The starting design is a 64-residue minibinder that sits against a flavodoxin-like domain-containing protein from Lentilactobacillus, mainly through the loop between its first two helices.

Starting design: MKRKVTPKVAERARELLRKAGLNPDGPYADLTVEQIMELLVRRGYDEEELYRQVFEEVEEELKQ

Target: MTDKTDVLVVYFSMTGNTKRAAEEIALKVKGDIVRLTPKVPYPDDYSKLSEVAKQQLDQHQLPELANDHIDLSPYNVVFIGYPAWWAQPSMLLHTFFKQEHFDGQEVIPFMTSVSSKVEESLPVVEKLLQGDVELLDGITANSNDQIDSFLKEEGLIR

Predicted starting complex, target first:
Amino acid sequence: MTDKTDVLVVYFSMTGNTKRAAEEIALKVKGDIVRLTPKVPYPDDYSKLSEVAKQQLDQHQLPELANDHIDLSPYNVVFIGYPAWWAQPSMLLHTFFKQEHFDGQEVIPFMTSVSSKVEESLPVVEKLLQGDVELLDGITANSNDQIDSFLKEEGLIR
Amino acid sequence: MKRKVTPKVAERARELLRKAGLNPDGPYADLTVEQIMELLVRRGYDEEELYRQVFEEVEEELKQ
């Protein structure tokens, strides 16, 4: 029987880089982990993916999630991870933020990028969060060292 | 691994994406420098020249 955790890691990933970061965080904090999946899959081809993603952003299209409702109420801490598409959460994350209910959680964004830092995305995340939540500075989660440094600073690991 | 990925190295990789006609701000931004170089090699770019432009040229510029 697995002990119940109060930490959830939620993420979206296309290249696997955000997935790797999410798995490392979840392992370190002994949290549950959920992958967000779009109902209509993104193309595997990067050029077509870029066109679809840009159209969603420019037109503020909220793609549907294939996931069932994610009950956040058991969790005190929710990590939310995304690749840096235009240095912000992809529109699939907008669907997640709009669809699910936050009440009393600490929210920790994490982002993977060749060059952008999670701080660049925080204004968008802050605008998307509603209710009684605390948004932390988040993680530029490109390496285990960056993940470890943040987790230690916040007292989430030793 | 021979080289550390610094902000200047990352920006040079992004410049190379632009020169290849690829938008570096969308989904390509989630690739690592190594993945960007691998992508460009598959598109016909010379691996040793990419390495020189991404790492060696940046290193020389920083000495100035």
């Amino acid at each position: 029987m697995t002990d119940k955790t109060d930490v959830l890691v939620v993420y979206f990933s296309m290249t696997g880089n955000t997935k790797r970061a999410a798995e490392e965080i979840a392992l370190k904090v002994k949290g549950d982990i959920v992958r967000l999946t779009p109902k209509v899959p993104y193309p595997d081809d990067y050029s077509k993916l870029s066109e679809v993603a840009k159209q969603q952003l420019d037109q503020h299209q909220l793609p549907e999630l294939a996931n069932d409702h994610i009950d956040l109420s058991p969790y005190n801490v929710v990590f939310i991870g995304y690749p840096a598409w235009w240095a912000q959460p992809s529109m699939l994350l907008h669907t997640f933020f709009k669809q699910e209910h936050f009440d009393g959680q600490e929210v920790i964004p994490f982002m993977t990028s060749v060059s952008s830092k999670v701080e660049e995305s925080l204004p968008v995340v802050e605008k998307l969060l509603q209710g009684d939540v605390e948004l932390l500075d988040g993680i530029t989660a490109n390496s285990n060292d960056q993940i470890d440094s943040f987790l230690k600073e916040e007292g989430l690991i030793r | 691994m021979k080289r550390k990925v610094t902000p200047k190295v990352a920006e040079r990789a992004r410049e190379l994406l632009r020169k290849a006609g690829l938008n570096p701000d969308g989904p390509y931004a989630d690739l690592t420098v190594e993945q960007i170089m691998e992508l460009l090699v598959r598109r016909g770019y010379d691996e040793e020249e990419l390495y020189r432009q991404v790492f060696e040229e940046v290193e020389e510029e920083l000495k100035q």

In that loop, Pro27 nestles among the target's Leu49, Ser50, Ala53, Trp85 and Trp86, while Asp30 hydrogen-bonds to the target's Thr15 and Thr112. The backbones of binder Asp25 and Ala29 pair with those of target Trp86 and Val114, respectively. From the helices, binder Ala10, Arg14 and Ile36 gather around Val114.

All structures and outcomes here are computed, and none has been tested experimentally. Every edit is to the binder and is made on the reference, the best design so far.

## Design 1: positions 25, 26 and 31

Against the reference, p.Asp25Glu, p.Gly26Leu and p.Leu31Val are predicted to make a much poorer binder. The model cannot place it reliably. Gly26 lies close to target Ala84, Trp85 and Trp86, so leucine may crowd the site or strain the loop, though the other edits could also contribute.

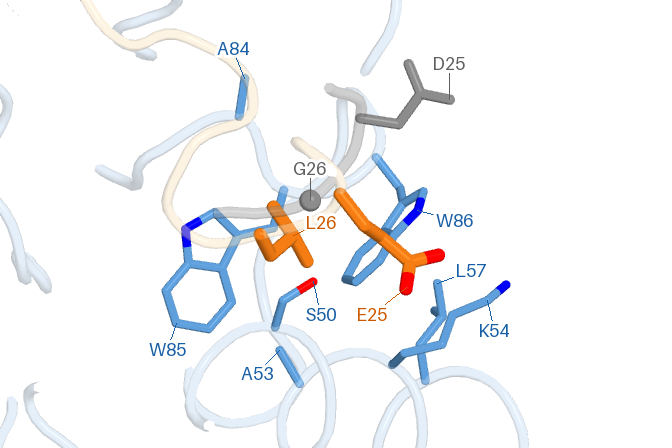
p.Asp25Glu and p.Gly26Leu overlaid on the reference pose near target Trp85 and Trp86, with old side chains gray, new ones orange and target residues blue. The close-ups each come from a single predicted structure, whose polar contacts are dashed; some don't hold up in repeat predictions, and the text doesn't count them.

## Design 2: position 25

Next to the reference, the p.Asp25His variant is expected to bind worse. Histidine keeps both the backbone hydrogen bond and the packing with target Trp86, and binder Arg14 gains a hydrogen bond to target Ser115. These contacts do not explain the decline.

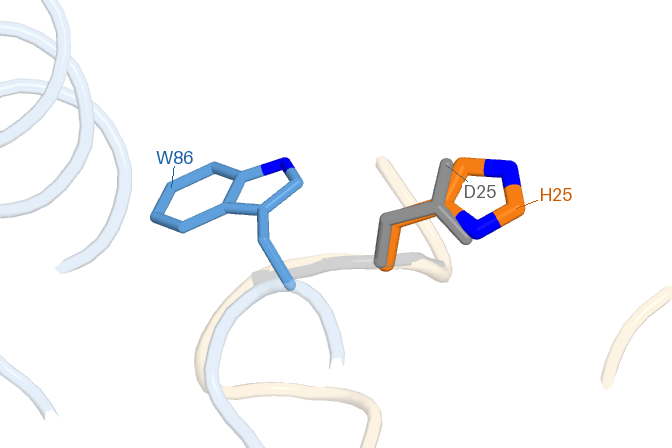
p.Asp25His beside target Trp86.

## Design 3: positions 26, 31 and 33

With the reference as the baseline, p.Gly26Asn, p.Leu31Ile and p.Val33Asp sharply lower predicted affinity. No dependable pose emerges. The loop again loses its flexible glycine, the residue against target Thr15 and Tyr46 changes shape, and a charge arrives near the target's nonpolar Val114. Any of these could matter.

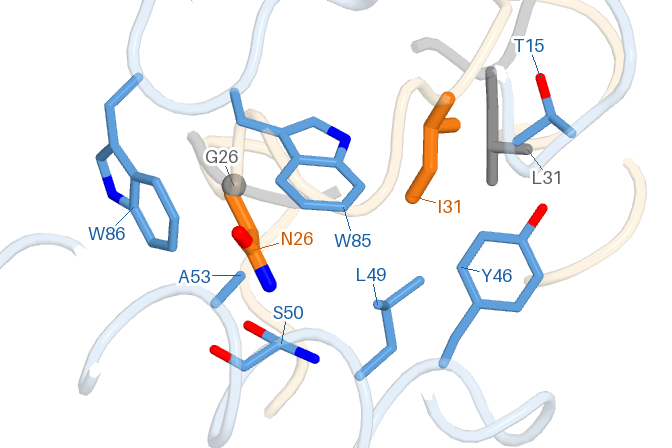
p.Gly26Asn and p.Leu31Ile overlaid on the reference pose, with target Thr15, Tyr46, Trp85 and Trp86.

## Design 4: positions 25, 31 and 35

For p.Asp25Thr, p.Leu31Ala and p.Gln35Arg, modelled binding is lower. Thr25 only grazes target Trp86, losing the backbone bond. Ala31 gives up packing against target Thr15 and Tyr46 but bonds to Asn17 through its backbone, while Arg35 trades a bond to Asn17 for contact with Tyr46. New contacts from the binder's first helix apparently fail to compensate.

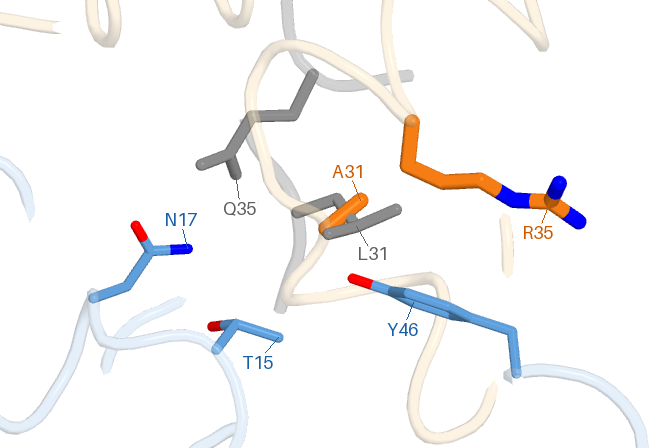
p.Leu31Ala and p.Gln35Arg with target Thr15, Asn17 and Tyr46.

## Design 5: positions 25, 28 and 31

Together, p.Asp25Met, p.Tyr28Thr and p.Leu31Lys are predicted to leave a far poorer binder than the reference. Its placement is uncertain. Binder Tyr28 and Leu31 both rest against target Tyr46, and a small polar residue and a charged one may cover that ring less well.

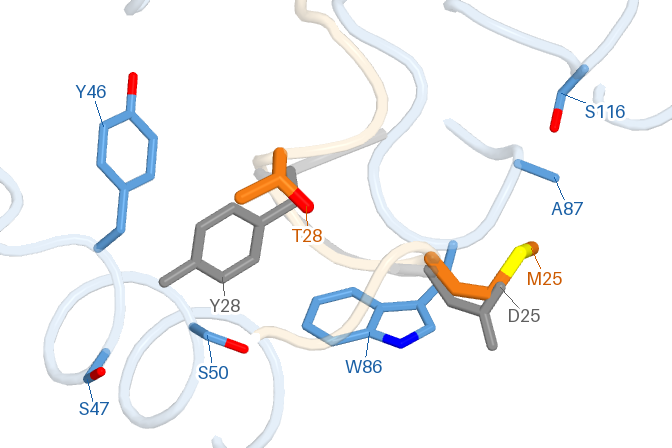
p.Asp25Met and p.Tyr28Thr near target Tyr46, Ser47 and Trp86.

## Design 6: positions 14, 33 and 35

The variant with p.Arg14Ser, p.Val33Leu and p.Gln35Asp is expected to bind much worse than the reference. It finds no convincing position. Serine lacks the reach that lets Arg14 lean on target Val114, and aspartate may be too short to replace Gln35 opposite target Asn17. The edits' separate effects are unknown.

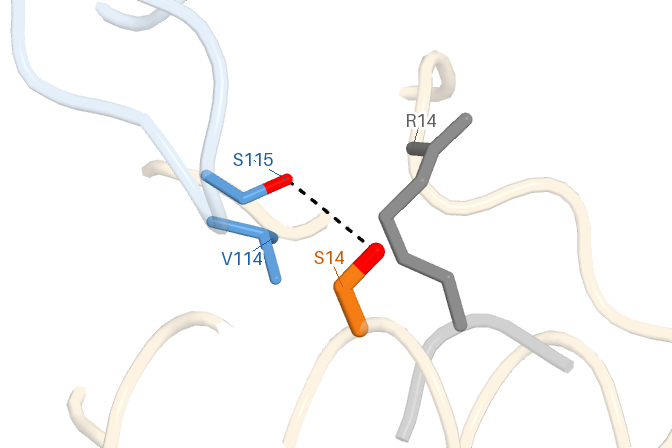
p.Arg14Ser near target Val114 and Ser115.

## Design 7: positions 26, 30 and 33

Relative to the reference, p.Gly26Met, p.Asp30Leu and p.Val33Ile greatly reduce predicted affinity. The binding mode is unresolved. A leucine side chain cannot make Asp30's hydrogen bonds to target Thr15 and Thr112, a plausible cost, although Gly26 is also replaced here.

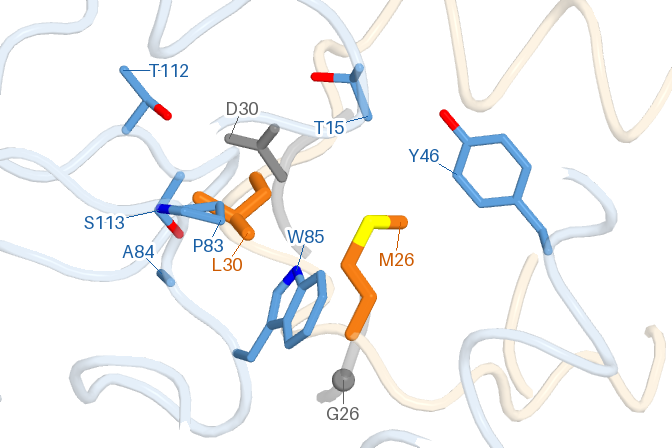
p.Asp30Leu and p.Gly26Met overlaid on the reference pose, with target Thr15, Pro83, Trp85 and Thr112.

## Design 8: position 10

For p.Ala10Leu, computed binding is much lower. This edit alone leaves the model unsure where the binder sits. Alanine's methyl group meets target Val114, and the result suggests little room for more, even from another nonpolar residue.

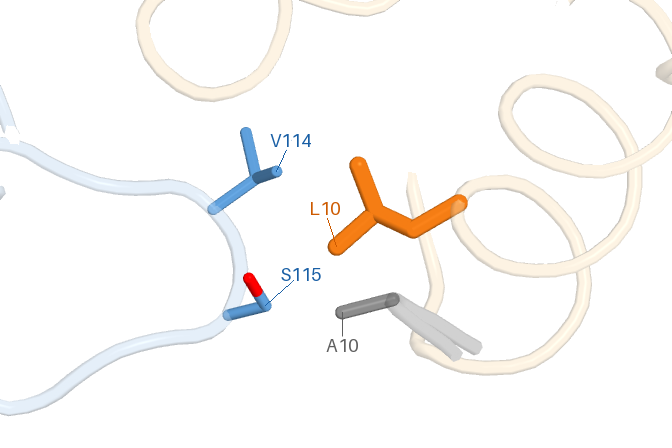
p.Ala10Leu beside target Val114 and Ser115.

## Design 9: position 27

Against the reference, p.Pro27Leu is predicted to give a far poorer binder. No reliable pose remains. Proline fits between the target's helix at Leu49, Ser50 and Ala53 and its Trp85 and Trp86 rings. Leucine is also nonpolar, so the loss probably concerns proline's compact shape or its restraint of the loop.

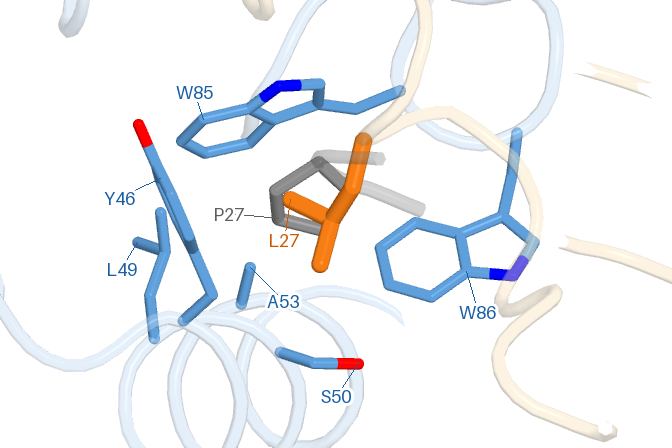
p.Pro27Leu among target Leu49, Ser50, Ala53, Trp85 and Trp86.

## Design 10: position 29

Next to the reference, the p.Ala29Asn variant is expected to bind better. Asparagine keeps alanine's backbone bond to target Val114 and adds hydrogen bonds to Ser113, Ser116 and the backbone of Ala84, which it also rests against. Its amide can both donate and accept, which likely suits this polar niche. Binder Pro27 gains contact with target Tyr46, while Asp25 loses its packing against Trp86. This design becomes the reference.

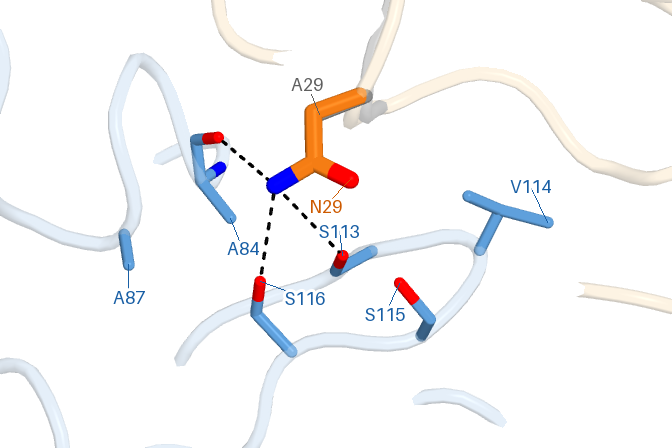
p.Ala29Asn with target Ala84, Ser113, Val114 and Ser116.

## Design 11: positions 26, 27 and 28

With the new reference as the baseline, p.Gly26Ile, p.Pro27Met and p.Tyr28Asn steeply lower predicted affinity. The binder cannot be positioned with confidence. The edits remove the glycine, the proline beside the target's tryptophans and the ring against target Tyr46, probably reshaping the loop.

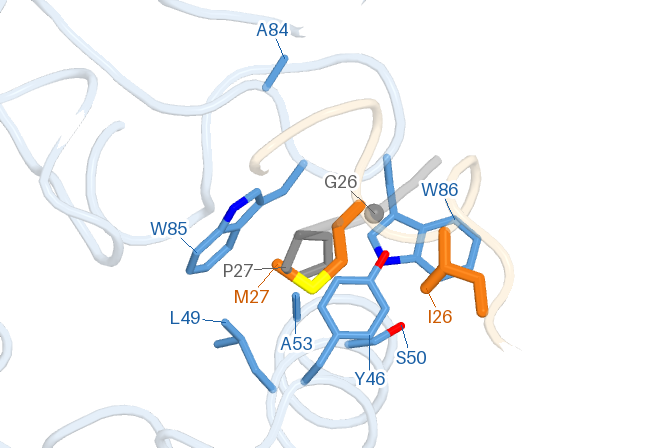
p.Pro27Met and p.Gly26Ile near target Tyr46, Leu49, Trp85 and Trp86.

## Design 12: positions 25, 28 and 37

For p.Asp25Tyr, p.Tyr28Pro and p.Met37Ile, modelled binding is higher. Tyr25 keeps the backbone bond to target Trp86 and restores packing there, as might be expected of an aromatic ring. Pro28 still touches target Tyr46 and may stiffen the loop, though Tyr28's bond to the backbone of target Ser47 disappears. Position 37 has no lasting target contact before or after.

Elsewhere, binder Ala10 and Arg14 reach target Ser115 and binder Leu22 meets Tyr46, while Pro27 and Asn29 shed some contacts. No single edit can be credited, and all three pass into the new reference.

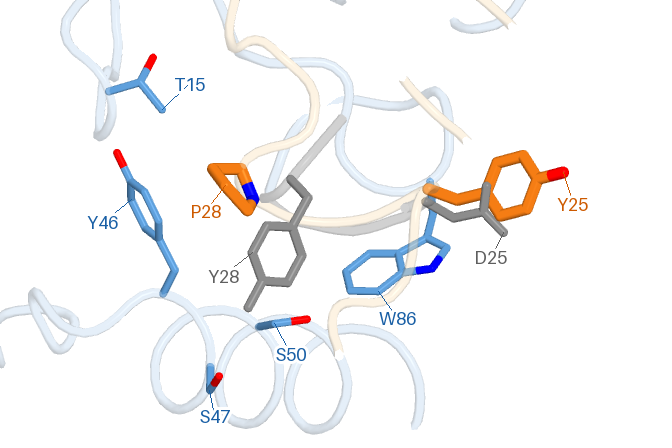
p.Asp25Tyr and p.Tyr28Pro with target Tyr46, Ser47 and Trp86.

## Design 13: position 10

Against the reference, p.Ala10His is predicted to leave a much poorer binder. Histidine still touches target Val114 but loses Ser115, as does binder Arg14. Binder Leu22 and Asn23 part from target Tyr46 and Trp86, despite gains at Asn29 and Leu31. As with leucine, extra bulk here seems to disturb the fit.

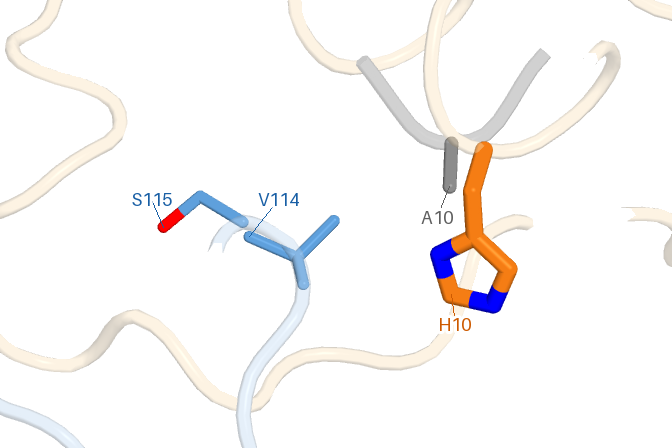
p.Ala10His beside target Val114 and Ser115.

## Design 14: positions 11, 27 and 30

The variant with p.Glu11Asp, p.Pro27Tyr and p.Asp30His is expected to bind far worse than the reference. Its pose is unsettled. The edits shorten the side chain bonded to target Ser115, put a large ring in proline's niche and remove the carboxylate facing target Thr15 and Thr112. Each is a plausible cause.

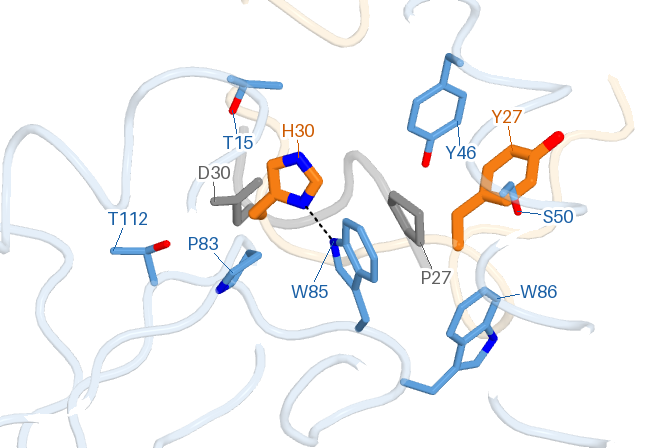
p.Asp30His and p.Pro27Tyr with target Thr15, Trp85, Trp86 and Thr112.

## Design 15: position 14

Relative to the reference, p.Arg14Tyr greatly lowers predicted affinity. Tyrosine stays against target Val114 but lacks arginine's hydrogen bond to Ser115. Binder Ala10 and Ile36 also lose Val114, suggesting that the rigid ring displaces neighbours that the flexible arginine accommodates.

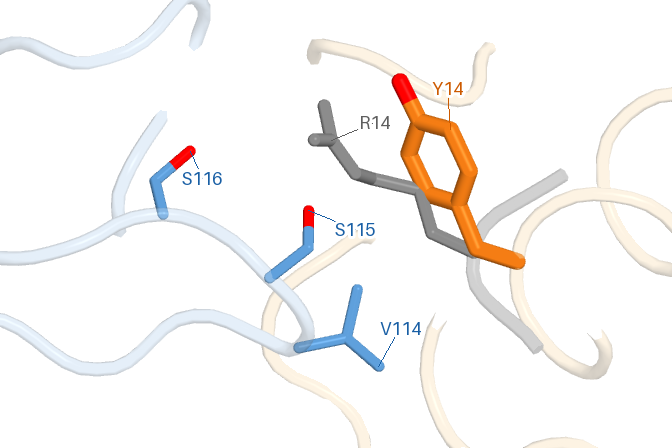
p.Arg14Tyr near target Val114, Ser115 and Ser116.

## Design 16: positions 23, 25 and 29

For p.Asn23Asp, p.Tyr25Phe and p.Asn29Ala, computed binding is much lower. Asp23 adds a hydrogen bond to target Trp86, and Phe25 keeps tyrosine's contacts. Ala29 bonds through its backbone to target Ser113 and Val114 but cannot make asparagine's bond to Ala84, and binder Leu22 leaves target Tyr46 and Ser47. A cost from losing Asn29 would agree with design 10, but is not isolated here.

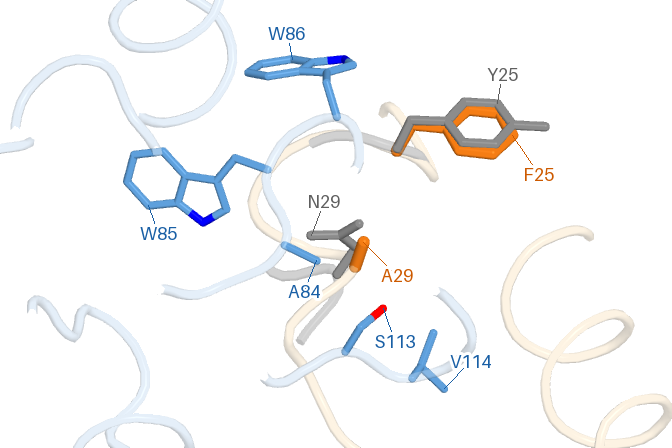
p.Asn29Ala and p.Tyr25Phe with target Ala84, Trp86, Ser113 and Val114.

## The resulting binder

Design 12 is the best overall, carrying p.Asp25Tyr, p.Tyr28Pro, p.Ala29Asn and p.Met37Ile. It is predicted to bind far better than the starting design, with a confidently modelled interface.

Final sequence: MKRKVTPKVAERARELLRKAGLNPYGPPNDLTVEQIIELLVRRGYDEEELYRQVFEEVEEELKQ

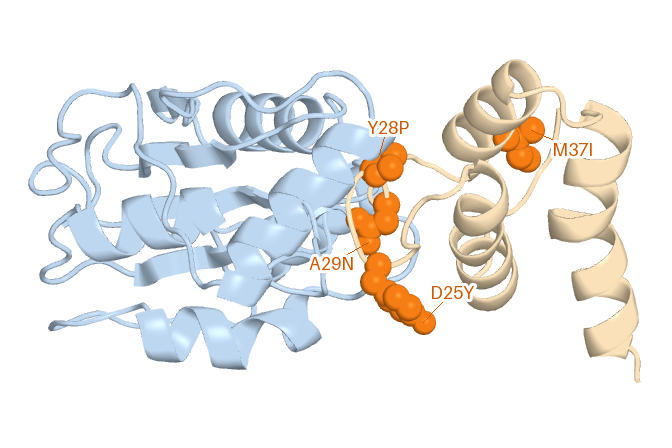
The final complex, with the target pale blue, the binder pale orange and side chains that differ from the start as orange spheres.

## What the target wants

The predictions favor a closely fitted binder loop, with compact Pro27 beside target Trp85 and Trp86 and the amide of Asn29 bonded to the backbone of target Ala84. Around target Val114 and Ser115, they favor a small Ala10 and a long, flexible, hydrogen-bonding Arg14. Single edits support each of these choices.

Evidence from combined edits is less direct. It favors keeping binder Gly26, the Asp30 carboxylate facing target Thr15 and Thr112, Leu31 against Thr15 and Gln35 bonded to Asn17. Binder Tyr25 against target Trp86 and Pro28 against target Tyr46 are favored as part of a set with Ile37.

The changes to avoid, by these predictions, are bulk at position 10, tyrosine at 14, histidine at 25 and replacement of Pro27, along with combinations that remove Gly26 or Asp30.